# Side-chain swaps in a minibinder against UPF0102 protein J2S35_001809

The target is the UPF0102 protein J2S35_001809 from Micrococcaceae, or possibly one domain of it.

Target sequence: MGRNQELGAAGEARVATWLEDHGVIVVARNWRGSAGEADIIGDDGVRLRVVEVKTRSSGACGHPLEAIGPEKYQRLWRLGQEFRAGFGQSRDLVVDAAAVSVEQGRLAVEYLADVRP

Starting minibinder, 93 residues: QEIEIVFLSEEAKRLFEHPPVQRLFEAALQVARYKAAQEGNPKEIEVTGRTTVENDEGEPERVKFRFRFFFEDDEIVKAEIEKIPLDASDDDD

The two are predicted to dock like this:
Amino acid sequence: MGRNQELGAAGEARVATWLEDHGVIVVARNWRGSAGEADIIGDDGVRLRVVEVKTRSSGACGHPLEAIGPEKYQRLWRLGQEFRAGFGQSRDLVVDAAAVSVEQGRLAVEYLADVRP
Amino acid sequence: QEIEIVFLSEEAKRLFEHPPVQRLFEAALQVARYKAAQEGNPKEIEVTGRTTVENDEGEPERVKFRFRFFFEDDEIVKAEIEKIPLDASDDDD
Repeated sequence: MGRNQELGAAGEARVATWLEDHGVIVVARNWRGSAGEADIIGDDGVRLRVVEVKTRSSGACGHPLEAIGPEKYQRLWRLGQEFRAGFGQSRDLVVDAAAVSVEQGRLAVEYLADVRP
Repeated sequence: QEIEIVFLSEEAKRLFEHPPVQRLFEAALQVARYKAAQEGNPKEIEVTGRTTVENDEGEPERVKFRFRFFFEDDEIVKAEIEKIPLDASDDDD
């Protein structure tokens, strides 16, 4: 349990770094709203991105889109809406998925933008 | 809205001509608005960010910026744009 929690936190940190290297400013991590918790919220100058991170212990996962079903997507969407509520010039909202795999002691990121169920 | 833009160096001004840096500024501007809404009408908010530009040799170059946003009447009226060094936490090992 502690080891899985540490791996998940490391995966989220790796994705946050990956996003920042790609011109996204990370606004919040582990942001709690009424519908749950969003792993990462970032702004890329065009869209507000709500990013779900899945970390796996080995190999590349097959389809990161399969990790976000309709219920999870709607929850993440609601979290993004809550985050930007009351802000008059907020960007359009998108939901992204990031898969993190552990390969030879390193964390590899596969990123899918604008995933829809 | 009109925001006064102040570049703190000629290098920052030059880099700002690159679309990725312009997008980074737009992200920082919005992030400053999010933070201002959370922090109760501050006078100044600082946001840092980094991106990659194509340098004169056609190679990717990582750049980091500090943006300082100044508020009057709950609106941003000025932004100072500064290129700052990458630090060890910015490395992608």

The site on the target has a hydrophobic patch (Ile25, Val27, Phe83, Phe87), an acidic stretch of helix (Glu20, Asp21) and a polar region around Asp43 and Arg91. The binder meets it mainly with helix 2 and strand 2.

All structures and binding effects described here are inferred by computation, not observed. Each candidate is built from, and compared with, the incumbent, the best design so far. Residues belong to the binder unless assigned to the target.

## Candidate 1: R33Q+G49D

Arg33 in helix 2 grazes target Phe87 and Gln89, while Gly49 in strand 2 grazes target Ile25. Predicted affinity falls sharply, and the binder cannot be placed reliably. A carboxylate beside a hydrophobic side chain may be costly, though either swap could be responsible.

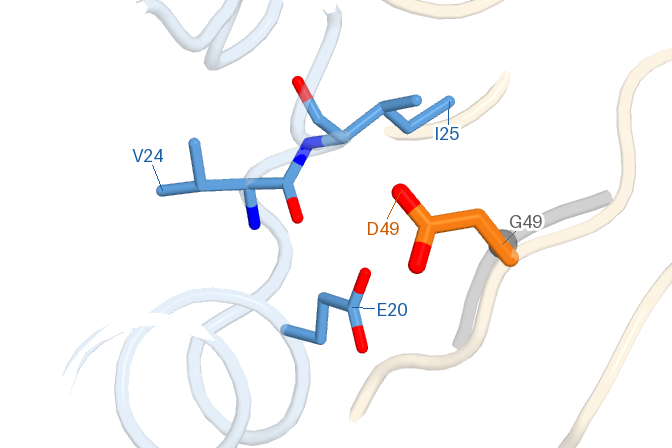
G49D overlaid on the earlier pose, with the old residue gray, the new one orange, and target Glu20, Val24 and Ile25 blue. These views use one predicted model apiece and draw its polar contacts as dashes; the text goes by what most predictions agree on, which may be fewer bonds.

## Candidate 2: R23A+D90E

Arg23 in helix 2 lightly contacts target Asp44, Gly45 and Val46, and Asp90 in the tail brushes target Asp21. The calculation strongly disfavors the pair and finds no dependable binding mode. Losing a positive charge near an acidic loop may matter, but such faint contacts explain little.

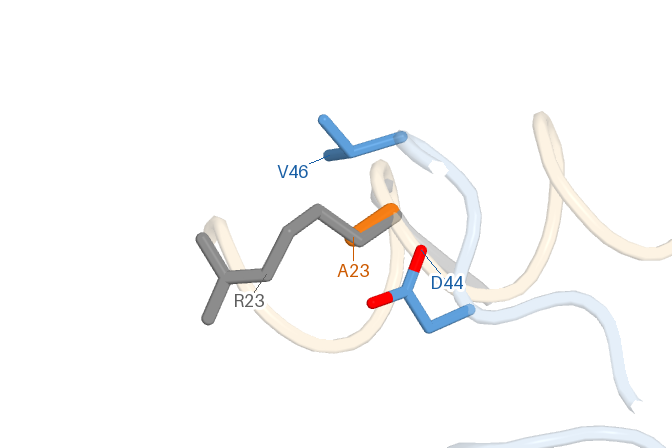
R23A overlaid on the earlier pose, beside target Asp44 and Val46.

## Candidate 3: Q30S+A37R

In helix 2, Gln30 lies against target Asp43 and Arg91 and hydrogen-bonds to the backbone of target Gln89. Ala37 has no regular partner. Predicted binding is stronger, and this candidate becomes the incumbent.

Ser30 nestles against target Phe87 and Gln89 and hydrogen-bonds to target Arg91, while Arg37 bonds to the backbone of target Gly86. These gains apparently outweigh the losses, which include contact between Tyr34 and target Leu48, but neither swap can be credited alone.

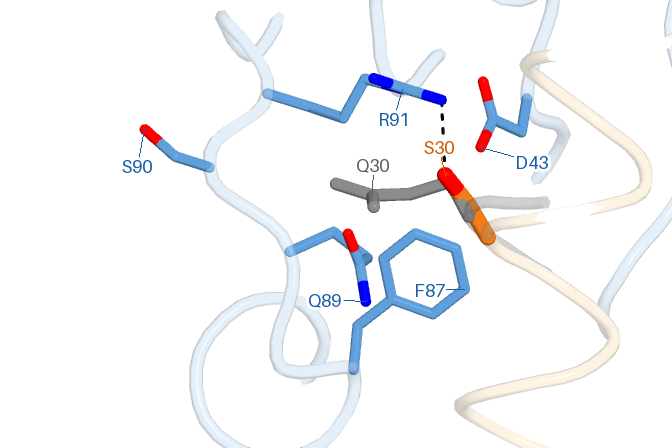
Q30S among target Asp43, Phe87, Gln89 and Arg91.

## Candidate 4: Y34K+R50M+T52G

Tyr34 in helix 2 rests on target Val27, Phe83, Gly86 and Phe87. In strand 2, Arg50 forms salt bridges with target Glu20 and Asp21, and Thr52 skims the latter. The set is predicted to be severely damaging, leaving no trustworthy pose. Plausible causes include a charge in the hydrophobic patch, lost salt bridges and a strand loosened by glycine.

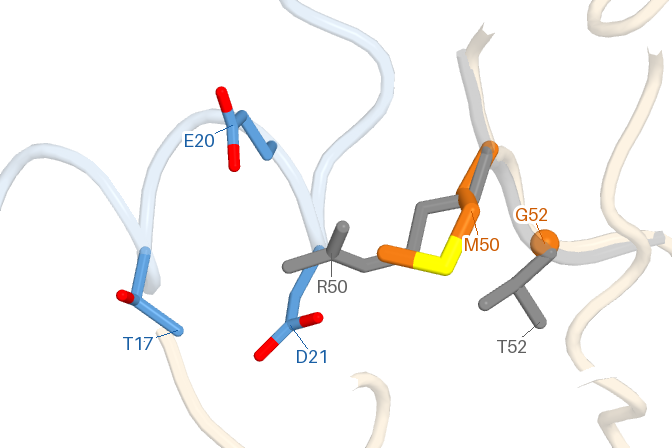
R50M+T52G overlaid on the earlier pose, near target Thr17, Glu20 and Asp21.

## Candidate 5: S30R+R50Q

Ser30 hydrogen-bonds to target Arg91, and Arg50 pairs with the target's acidic helix. Predicted binding is much weaker after these swaps.

Arg30 gains a salt bridge to target Asp43 but sits close to the positive target Arg91, whose backbone hydrogen bond with Glu26 disappears. Gln50 offers target Asp21 a hydrogen bond in place of the salt bridges. Repulsion and lost charge pairing may both contribute.

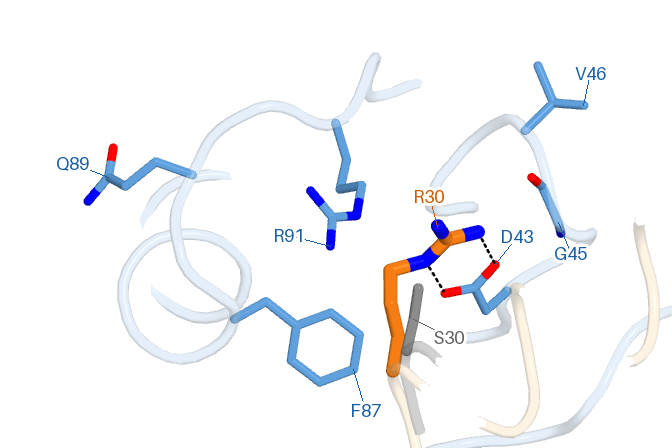
S30R with target Asp43, Gly45, Phe87 and Arg91.

## Candidate 6: L24F+R33Q

Leu24 in helix 2 sits against target Gly23 and Ile25, and Arg33 just reaches target Gln89. The swaps are predicted to destabilize the complex greatly. Phe24 keeps the same partners, Gln33 hydrogen-bonds to target Gln89, and Arg50 loses its packing against target Glu20. These modest changes do not account for so large a drop.

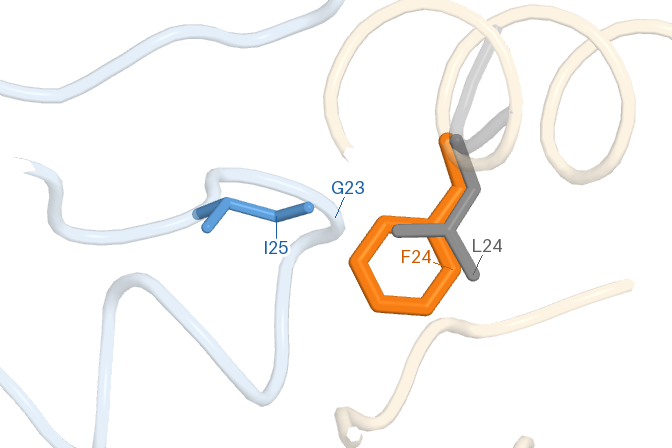
L24F beside target Gly23 and Ile25.

## Candidate 7: E26M+Y34F+V47L

Glu26 in helix 2 bonds through its backbone to target Arg91, Tyr34 covers the hydrophobic patch, and Val47 in strand 2 contacts target Ile25. The combination is predicted to be tolerated, without gain, so the incumbent stays.

Met26 keeps the backbone bond and Phe34 most of the ring contacts, while Leu47 disengages. The tyrosine hydroxyl therefore seems dispensable, unless the swaps offset one another.

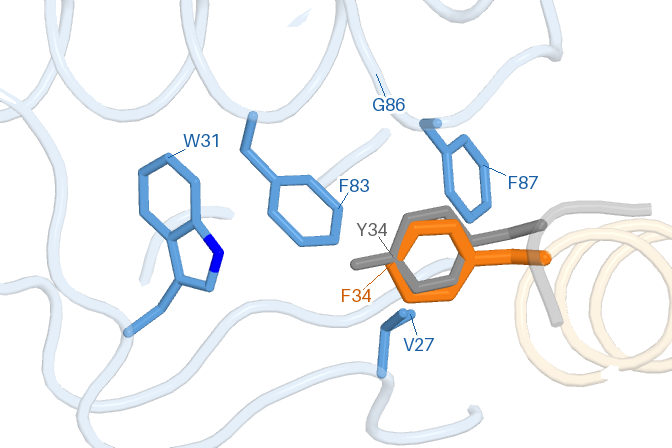
Y34F among target Val27, Trp31, Phe83 and Phe87.

## Candidate 8: E26N+K35R+D92A

Glu26 contributes only its backbone bond, and neither Lys35 in helix 2 nor Asp92 in the tail consistently meets the target. Predicted affinity rises, and all three swaps are carried forward.

Asn26 retains that bond and adds one to the backbone of target Gly45. Arg35 and Ala92 brush target Val26 and Arg14, respectively, while Ala27 loses contact with target Asp44. The new hydrogen bond may help, as may bringing less negative charge to an acid-rich site.

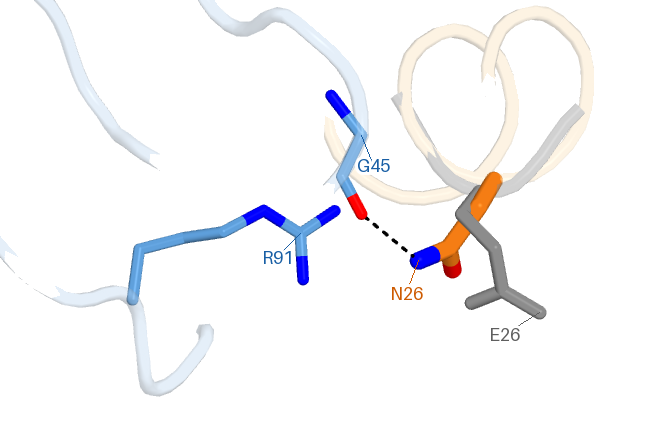
E26N with target Gly45 and Arg91.

## Candidate 9: G49A+D74G

Neither Gly49 nor the loop residue Asp74 has a lasting target partner. Predicted affinity is essentially unchanged, and the swaps are not kept. Ala49 now contacts target Ile25, but Val47 leaves it, and Arg50 loses a backbone hydrogen bond with target Gly23. Gains and losses may cancel.

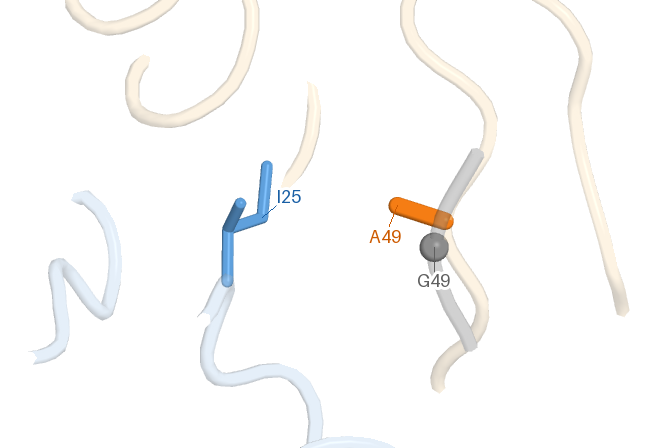
G49A next to target Ile25.

## Candidate 10: Y34F+R50N

Tyr34 occupies the hydrophobic patch. Arg50, besides its salt bridges, bonds to the backbones of target Thr17 and Gly23. This candidate is disfavored by the calculation. Phe34 keeps every partner, whereas Asn50 retains only the bond to target Gly23. Since Y34F appears tolerated in candidate 7, losing arginine is the likelier cause.

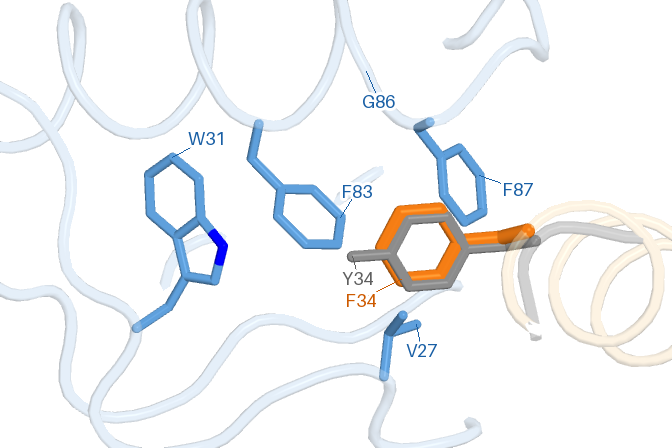
Y34F facing target Val27, Phe83, Gly86 and Phe87.

## Candidate 11: V31H+R35E

Val31 in helix 2 leans on target Ile25, and Arg35 grazes target Val26. Predicted binding is weaker. His31 touches target Ile25 and Val27, Tyr34 loses the latter, and Glu35 finds no partner. Histidine may crowd the tyrosine, and the added negative charge may also hurt.

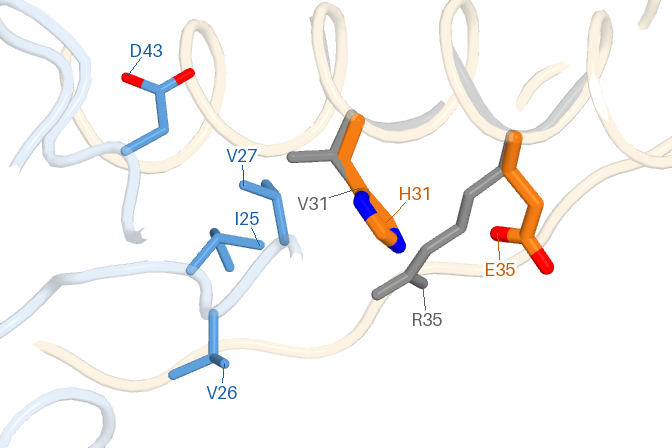
V31H+R35E near target Ile25, Val26, Val27 and Asp43.

## Candidate 12: Y34F+R37S

Tyr34 lies on the patch, while Arg37 hydrogen-bonds to the backbones of target Gly86 and Phe87. Predicted affinity falls. Phe34 preserves the ring contacts, but Ser37 does not engage the target. Serine is probably too short to reach the end of this target helix, where exposed carbonyls suit arginine.

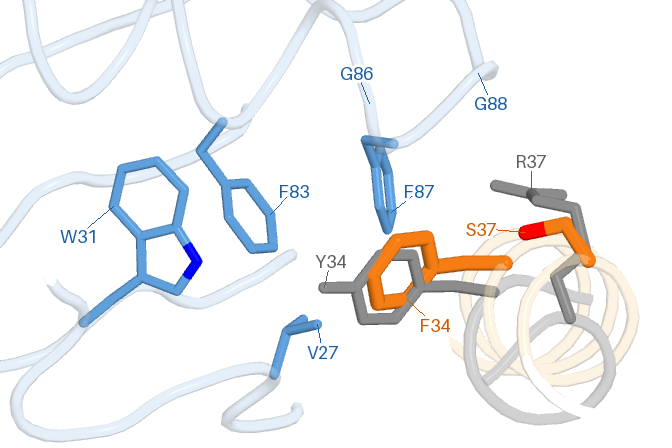
Y34F+R37S with target Val27, Phe83, Gly86 and Phe87.

## Candidate 13: Y34H+V47I

Tyr34 spans the patch, and Val47 touches target Ile25. Together the swaps are predicted to destabilize the complex. Ile47 keeps its partner, and His34 keeps all but target Gly86. A smaller, more polar ring may cover this nonpolar surface less well, though V47I could share the blame.

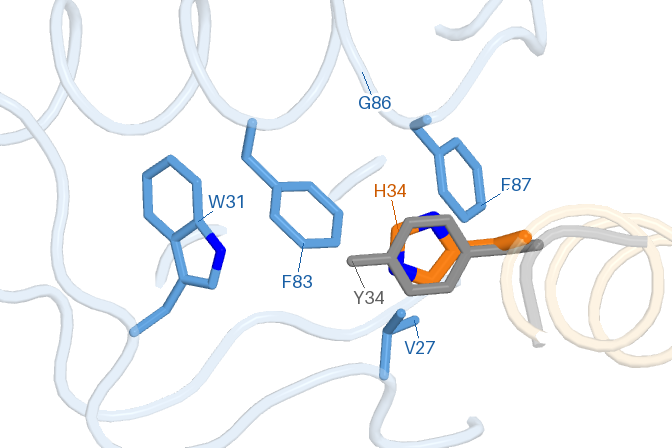
Y34H among target Val27, Phe83, Gly86 and Phe87.

## Candidate 14: L24S+Y34T

Leu24 covers target Gly23 and Ile25, and Tyr34 covers the rest of the patch. Predicted affinity falls steeply, and the binder's placement becomes uncertain. Two small polar replacements presumably bury too little hydrophobic surface.

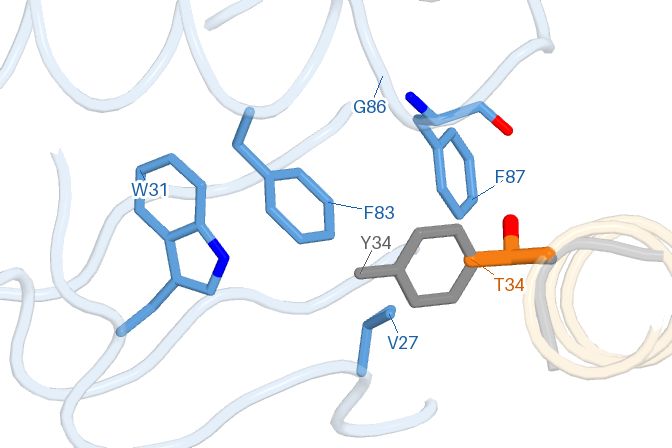
Y34T overlaid on the earlier pose, by target Val27, Phe83 and Phe87.

## Candidate 15: Y34R+R37S+K43Q

Tyr34 and Arg37 both engage target Gly86 and Phe87, while the loop residue Lys43 has no persistent partner. Predicted binding is far weaker, and no credible complex emerges. The drop exceeds that of candidate 12, which shares R37S, suggesting that arginine is a poor substitute for the aromatic ring.

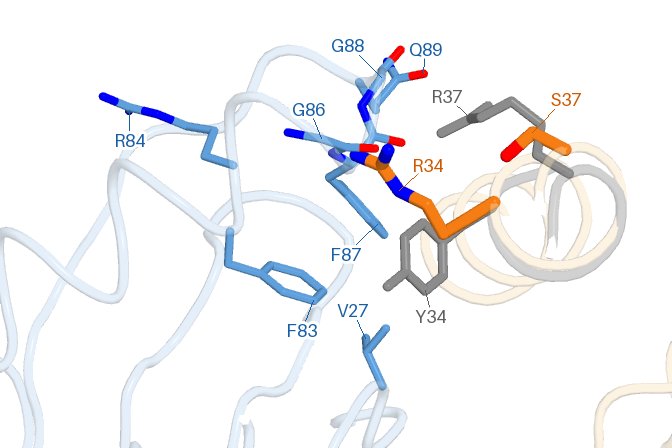
Y34R+R37S overlaid on the earlier pose, near target Val27, Phe83, Gly86 and Phe87.

## Candidate 16: S89L+A92Y

In the tail, Ser89 skims target Thr17 and Ala92 skims target Arg14. The calculation neither favors nor disfavors the pair, so the incumbent stays. Tyr92 settles against target Thr17, Leu89 disengages, and Asn26 trades its hydrogen bond to target Gly45 for packing. These tail positions seem peripheral.

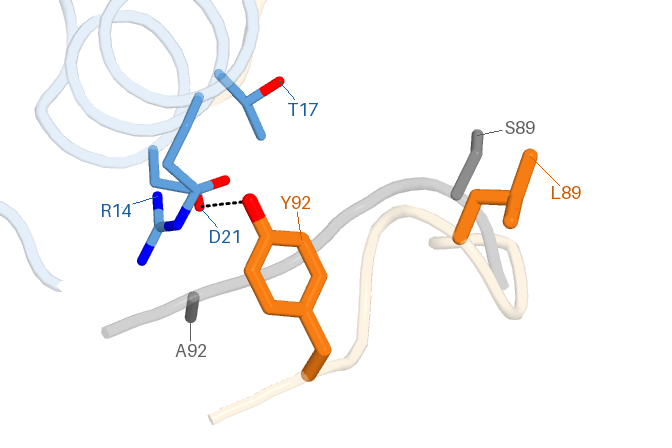
S89L+A92Y near target Arg14, Thr17 and Asp21, with the old binder overlaid on the new pose.

## Candidate 17: L24F+A27V+D93N

Leu24 contacts target Gly23 and Ile25, its helix neighbor Ala27 fits against target Ile25 and Asp43, and the terminal Asp93 brushes target Arg14. The swaps are predicted to be highly damaging, with no reliable pose. Added bulk may keep helix 2 from seating, which would also fit candidate 6, but L24F is not tested alone.

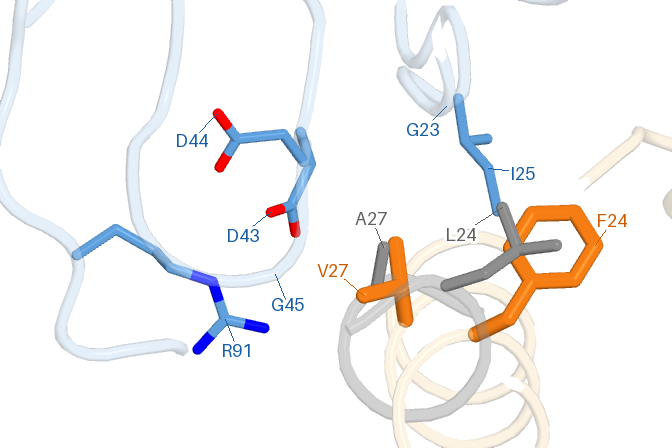
L24F+A27V with target Gly23, Ile25, Asp43 and Arg91.

## The resulting design

The best design overall is candidate 8, carrying E26N+Q30S+K35R+A37R+D92A relative to the start. Its predicted binding is stronger than the starting design's, and its interface is modelled with confidence.

Final sequence: QEIEIVFLSEEAKRLFEHPPVQRLFNAALSVARYRARQEGNPKEIEVTGRTTVENDEGEPERVKFRFRFFFEDDEIVKAEIEKIPLDASDDAD

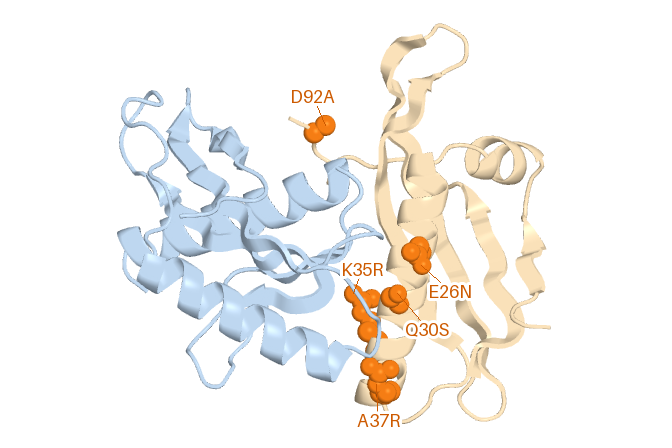
The final complex, with the target pale blue, the binder pale orange and the side chains changed from the start as orange spheres.

## What this target wants from a binder

Because every candidate combines swaps, preferences at single positions are inferences. The predictions favor an aromatic ring at binder position 34, tyrosine or apparently phenylalanine, over target Val27, Phe83 and Phe87. They also favor compact nonpolar side chains around target Ile25, supplied by Leu24, Ala27, Val31 and Val47.

Around that core, the calculation prefers arginine at 50 for target Glu20 and Asp21, and arginine at 37 for the backbone of target Gly86 and Phe87. Arg62 also pairs with target Asp21 but is never varied. Short polar residues, Asn26 and Ser30, suit the region of target Gly45 and Arg91.

The predictions disfavor designs with charged or smaller polar residues at 34, extra bulk at 24, 27, 30 or 31, aspartate at 49, or replacements for Arg37 and Arg50. Arg23 and Arg33 also deserve caution: although their contacts are modest, every candidate that replaces either has much weaker predicted binding.